# Nanobody variants against a Bacillus Mrr-like N-terminal domain protein

Target sequence: MTCRQKFKKGMLPPASKFRLEILTLLKERGNEGALIRELYPEIANNLNLSYEQREILVNSKAELRYHNFSRSACTTLAKKGLVRGKEEIEDKSRANRWFISKKGINYLNQIK

Starting nanobody (VHH): EVQLVESGGGLVQPGGSLRLSCAASGFYFDYYAMSWVRQAPGKGLEWVATIYAGGRRTDYVDSVKGRFTISRDNAKKSLYLQMNSLRAEDTAVYYCAKNEFAGRKFDYRGQGTLVTVSS

In silico complex, binder last:
């Protein structure tokens, strides 16, 4: 029986690592973009999230914490002009398809 | 305007190797997945391989897996196809293509480069 633990700072990688990973994955996709849920497995794998880390819930228990971190990272990247969102309707839900911007590609090239 | 210039084709014996190149200009190369497509004499166009914009993910048609390697150099705006263990059925004009959307539409505009595999 897994005891569900409330999130505490440091249980997941910092937001900056989520942002960098998402930007890298969107650069790989280029003009195809991605819905964030298409990226969740790769985010978890590439950030080396443990099984336990992948199961942490947000305080409301409505979703996985690392999913929430990933969506917040997209919002922050968009505010910085590094990605662009385009709303899609899929299976009666609304979600953004995210695309790396030219500024986002240039940012990645500068830090590598 | 988009320009794609293929080179590196030629006549080669079965089992031989060739390396194809494509020089791209007129668009932001780094933003697009790129593909090689080919057309054998008297046949329709066949997709061969795709490399994603970041250069990490690749896909191949089954008949070339393990023999062909697609690669790209985003700094040089160039696409490559290393073809090993060539067979007679690989004989075709090879075209460099820009993927327009979700890899379902190819924008190929070059003259292509002829690869002939013959004894």
């Amino acid at each position: 029986m897994t005891c569900r633990q409330k999130f505490k700072k440091g249980m997941l990688p910092p937001a900056s690592k989520f942002r960098l990973e998402i930007l890298t994955l969107l650069k790989e996709r280029g003009n195809e973009g991605a819905l964030i849920r298409e990226l969740y497995p790769e985010i978890a794998n590439n950030l080396n999230l443990s099984y336990e880390q992948r199961e942490i819930l947000v305080n409301s228990k409505a979703e996985l914490r690392y999913h929430n971190f990933s969506r917040s990272a997209c919002t922050t990247l968009a505010k910085k002009g590094l990605v662009r969102g385009k709303e899609e309707i899929e299976d009666k839900s609304r979600a953004n398809r995210w695309f790396i911007s030219k500024k986002g590609i240039n940012y990645l090239n500068q830090i590598k | 305007e988009v320009q794609l210039v293929e080179s590196g084709g030629g006549l080669v014996q079965p089992g031989g190797s060739l390396r194809l190149s494509c020089a791209a200009s007129g668009f932001y190369f780094d933003y697009y997945a790129m593909s090689w497509v080919r057309q054998a004499p008297g046949k329709g166009l066949e997709w061969v391989a795709t490399i994603y914009a970041g250069g990490r993910r690749t896909d191949y048609v089954d008949s070339v897996k393990g023999r062909f390697t697609i690669s790209r150099d985003n700094a040089k705006k160039s696409l490559y196809l290393q073809m090993n263990s060539l067979r007679a059925e690989d004989t075709a004009v090879y075209y460099c293509a820009k993927n327009e959307f979700a890899g379902r539409k190819f924008d190929y505009r070059g003259q292509g480069t002829l690869v002939t595999v013959s004894s």

The target is a Bacillus protein containing a restriction system Mrr-like N-terminal domain. All structures and outcomes here are computed predictions, and none is measured. Numbering runs sequentially along each chain and follows no antibody scheme.

The site centers on the end of a target helix (E28, R29) and the loop after it (G30, N31, E32), with I100, K102 and I105 nearby. In the starting design, the binder's CDR2 backbone hydrogen-bonds to target E28 from A53 through R57, while CDR1 tyrosines cover the loop and the neighboring patch. Each variant is compared with the working design, the best one so far.

## 1. Y52L

Y52L in CDR2 ranks higher than the start and becomes the working design. Leucine rests against target E28 as tyrosine does, although binder G54 loses a hydrogen bond to that glutamate. A slimmer side chain may fit better here than a ring, but the contacts do not establish why.

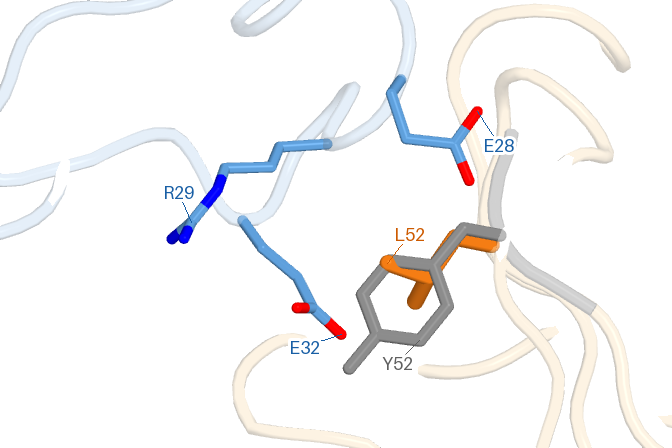
Y52L beside target E28, R29 and E32, with the old side chain gray, the new one orange and target residues blue. Each close-up shows one of several predicted models, with close polar atoms joined by dashes; the text goes by what most predictions agree on, which may be fewer bonds.

## 2. L52K

L52K leaves predicted affinity about the same, so leucine stays. Lysine keeps the contact with target E28 and adds a salt bridge to E32, while binder Y31 gains a hydrogen bond to the target I100 backbone. The cost of stripping water from the charges may offset these gains.

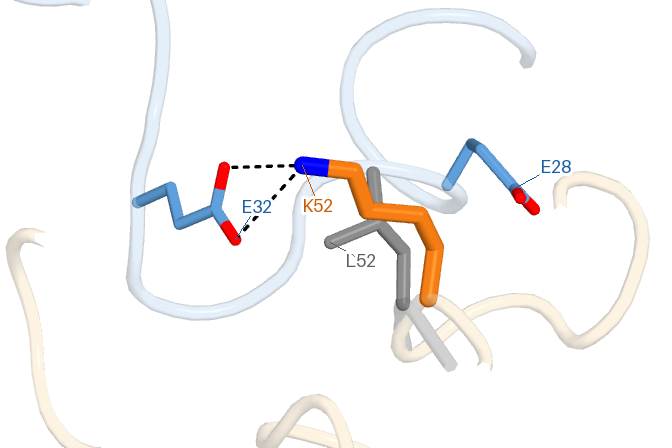
L52K with target E28 and E32.

## 3. Y28W

Y28W in CDR1 ranks about level with the working design and is not kept. Either ring lies against target K102 and I105, so the larger one appears to find no useful extra surface.

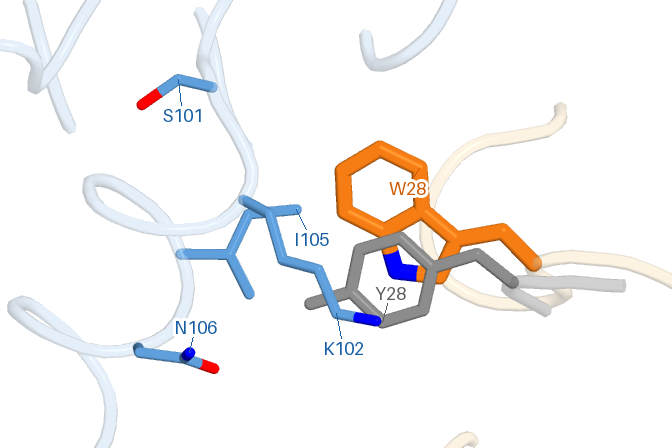
Y28W near target K102, I105 and N106.

## 4. A53E

A53E in CDR2 is computed to be strongly unfavorable. Alanine's backbone bonds to the backbone of target E28, whereas the glutamate variant cannot be placed reliably on the target. So close an approach probably leaves little room for a long side chain.

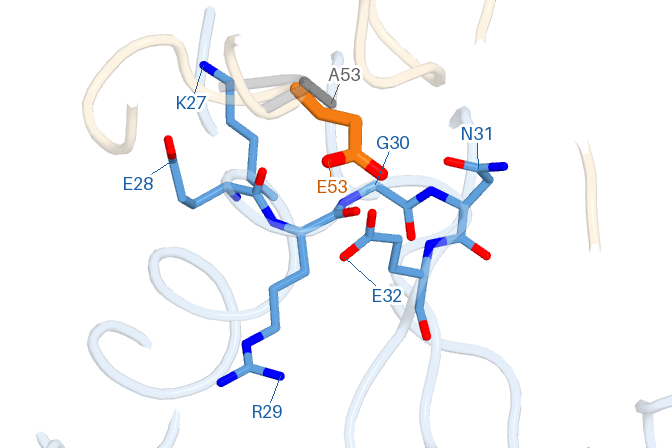
A53E overlaid on the working design's pose, with target K27 through E32.

## 5. G54S

With G54S in CDR2, predicted affinity decreases sharply. Serine keeps glycine's main-chain bond to target E28 and also presses against that residue, and binder R56 gains a salt bridge to it. However, binder A53 and R56 lose their backbone bonds to E28, and L52 shifts from target E28 to E32. Even a small side chain seems to disturb this loop, so glycine stays.

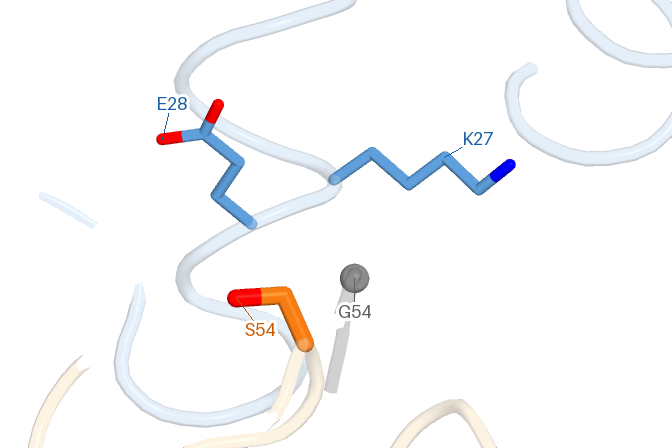
G54S beside target K27 and E28.

## 6. Y32F

Y32F in CDR1 leaves the modelled interaction essentially unchanged and is not adopted. Both rings contact target N31, suggesting that the tyrosine hydroxyl contributes little.

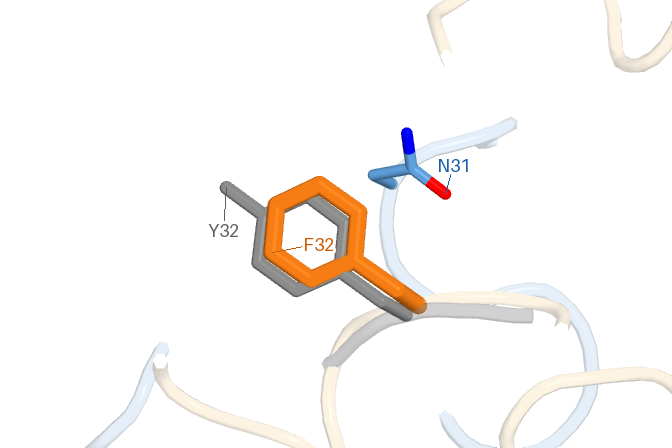
Y32F with target N31.

## 7. Y31Q

The CDR1 variant Y31Q is a far poorer predicted binder. Tyrosine lies across target G30, N31 and I100 and shares a backbone hydrogen bond with N31. With glutamine, no dependable binding arrangement emerges. Glutamine could make the same backbone bond, so the missing ring is the likely cause.

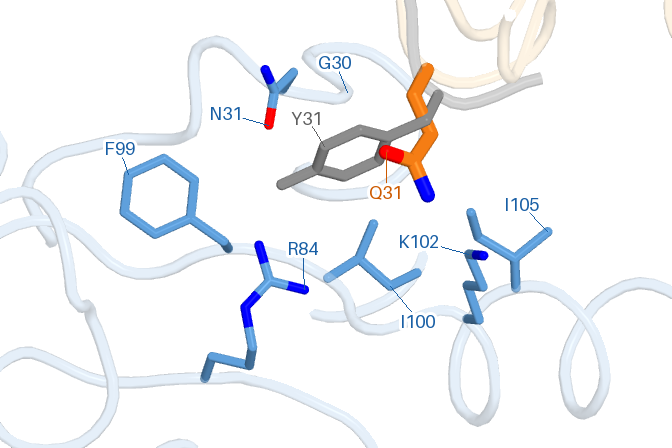
Y31Q among target G30, N31, R84, I100 and their neighbors.

## 8. Y28M

Y28M is computed to be roughly neutral, and tyrosine remains. Methionine preserves the contacts with target K102 and I105, though binder L52 loses its packing against target E28. As tryptophan also serves, this patch seems to accept various large, mostly nonpolar side chains.

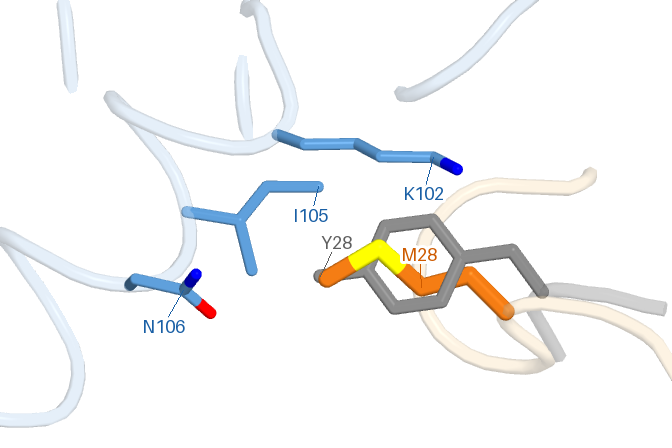
Y28M near target K102, I105 and N106.

## 9. Y32W

Predicted affinity increases with Y32W, which joins Y52L in the working design. Tryptophan sits against target N31 as tyrosine does, and binder L52 now also reaches target R29. The broader ring may cover the flat asparagine amide better, or help seat CDR2.

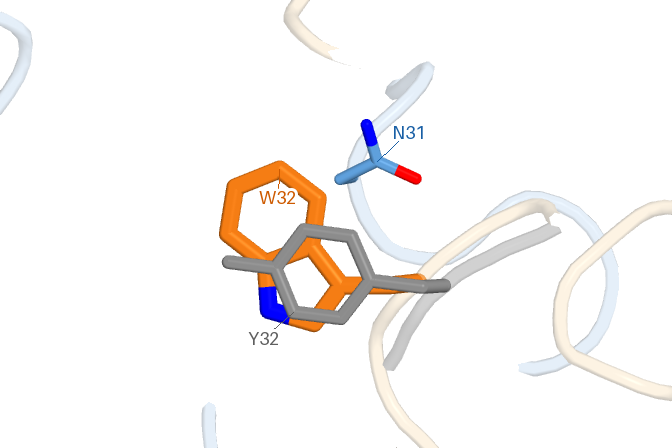
Y32W beside target N31.

## 10. W32L

W32L ranks far lower than the new working design. Leucine still meets target N31, so contact alone does not explain the difference. Its branched side chain is probably a poor substitute for a flat aromatic face.

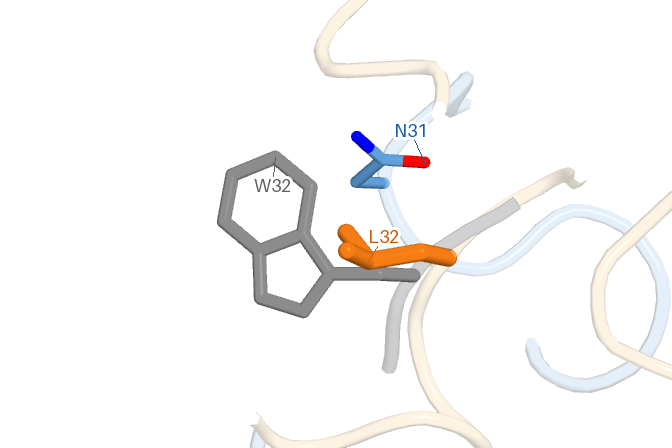
W32L with target N31.

## 11. A53Q

The modelled interaction gets much weaker with A53Q. Where alanine bonds to the target E28 backbone, glutamine leaves the binder's placement uncertain. Glutamine is uncharged and about the size of glutamate, which points to bulk as the problem shared with A53E.

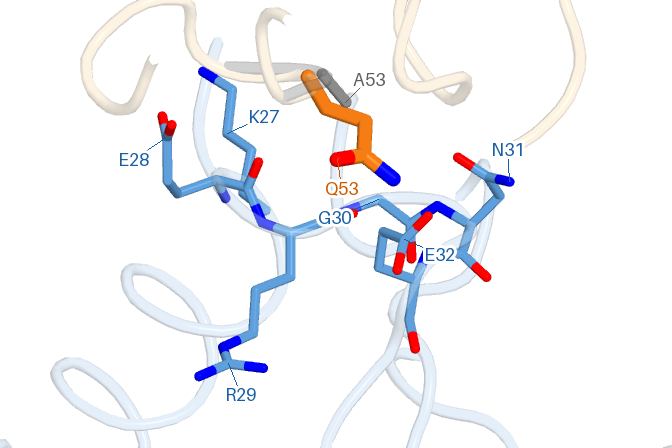
A53Q overlaid on the working design's pose, with target K27 through E32.

## 12. W32S

W32S is computed to be highly unfavorable. Serine only grazes target N31, which tryptophan covers, and binder L52 loses its contact with target R29. This again suggests that the position needs a ring, and tryptophan stays.

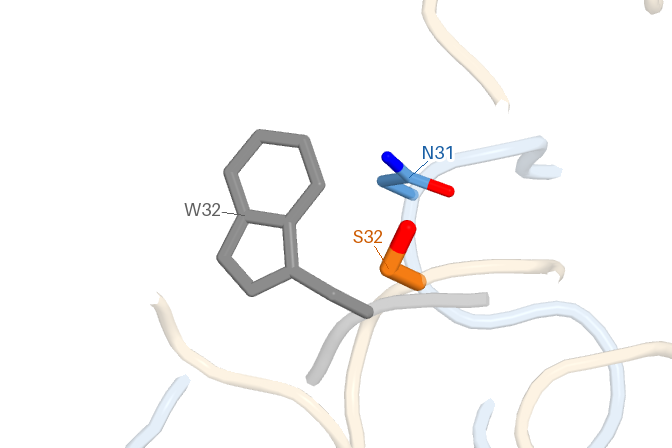
W32S near target N31.

## 13. G54H

G54H gives a much poorer predicted binder. Glycine bonds to the main chain of target E28, but the histidine variant has no well-defined position on the target. Together with G54S, this suggests that the turn needs glycine's small size or its unusual backbone angles.

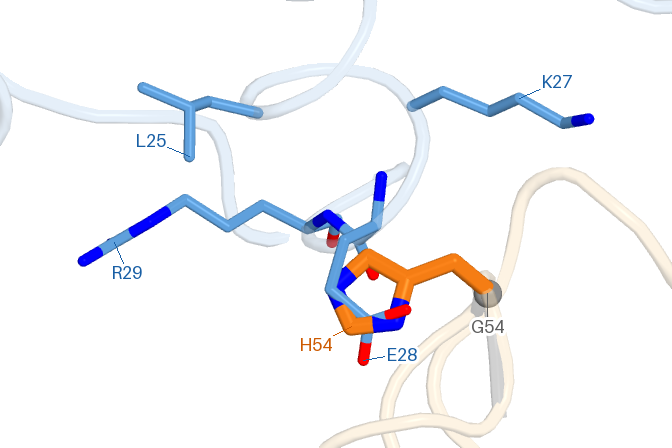
G54H overlaid on the working design's pose, with target L25, K27, E28 and R29.

## 14. A102P

With A102P in CDR3, the modelled interaction gets stronger, and the mutation is carried forward. Alanine only brushes target E32, and proline only brushes target R94. The gains lie elsewhere: binder F101 settles against target N31 and E32, and binder R56 forms a salt bridge with target E28. Proline probably acts indirectly, restricting CDR3 to a shape that presents F101.

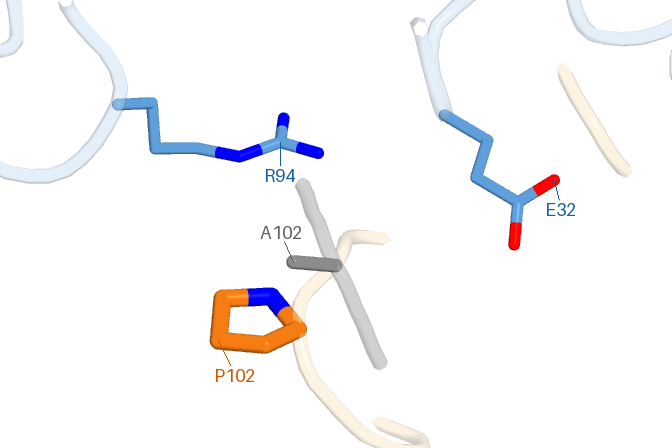
A102P with target E32 and R94.

## 15. F101K

Predicted affinity decreases with F101K in CDR3. Phenylalanine rests on target N31 and E32, whereas lysine makes no lasting contact despite the nearby acid. A nonpolar face appears more useful here than a flexible positive charge.

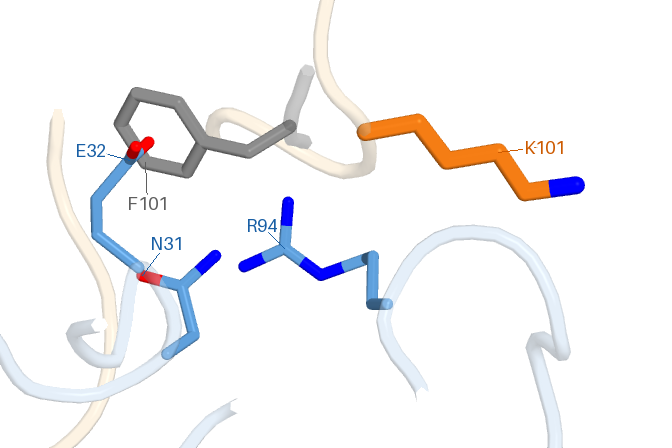
F101K near target N31, E32 and R94.

## 16. F101Y

F101Y ranks lower, so phenylalanine stays. Its packing gives way to glancing contacts with target N31, E32, R94 and R97, and the salt bridge from binder R56 to target E28 disappears. The added hydroxyl may keep the ring from seating.

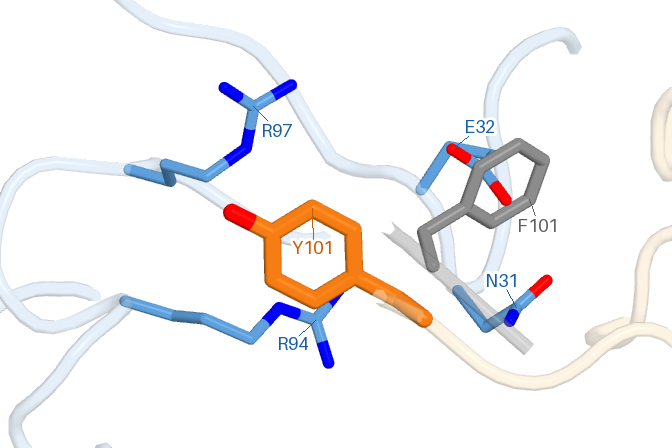
F101Y among target N31, E32, R94 and R97.

## The best design

The best design carries Y52L, Y32W and A102P. It ranks far higher than the start, and its interface is predicted with confidence.

Final sequence: EVQLVESGGGLVQPGGSLRLSCAASGFYFDYWAMSWVRQAPGKGLEWVATILAGGRRTDYVDSVKGRFTISRDNAKKSLYLQMNSLRAEDTAVYYCAKNEFPGRKFDYRGQGTLVTVSS

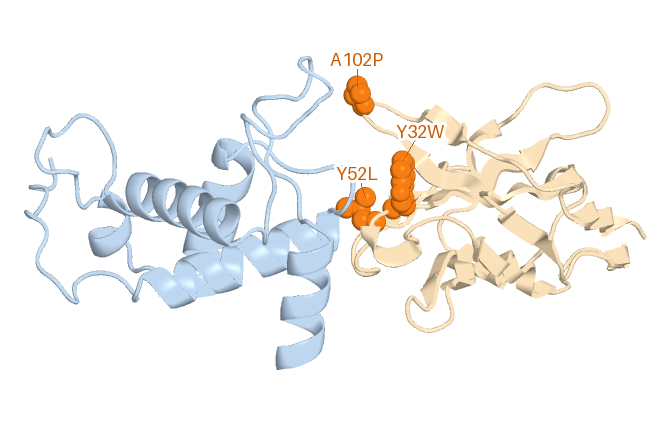
The final complex, with the target pale blue, the binder pale orange and the side chains changed from the start as orange spheres.

## What this target wants from a binder

The predictions favor a compact CDR2 whose backbone, from positions 53 to 57, holds target E28. Keep A53 and G54, since every larger residue tested there ranks far lower. At binder position 52, leucine outranks tyrosine and lysine offers no further advantage. In the final model, binder R56 and R57 form salt bridges with target E28 and E42 respectively, though neither arginine is tested by mutation.

Around target N31, the predictions favor aromatic binder residues: tyrosine at 31, tryptophan at 32 and phenylalanine at 101, apparently positioned by proline at 102. They disfavor glutamine at 31, leucine or serine at 32, and lysine or tyrosine at 101. Binder position 28, facing target K102 and I105, is more tolerant, with tyrosine, tryptophan and methionine ranking about equally.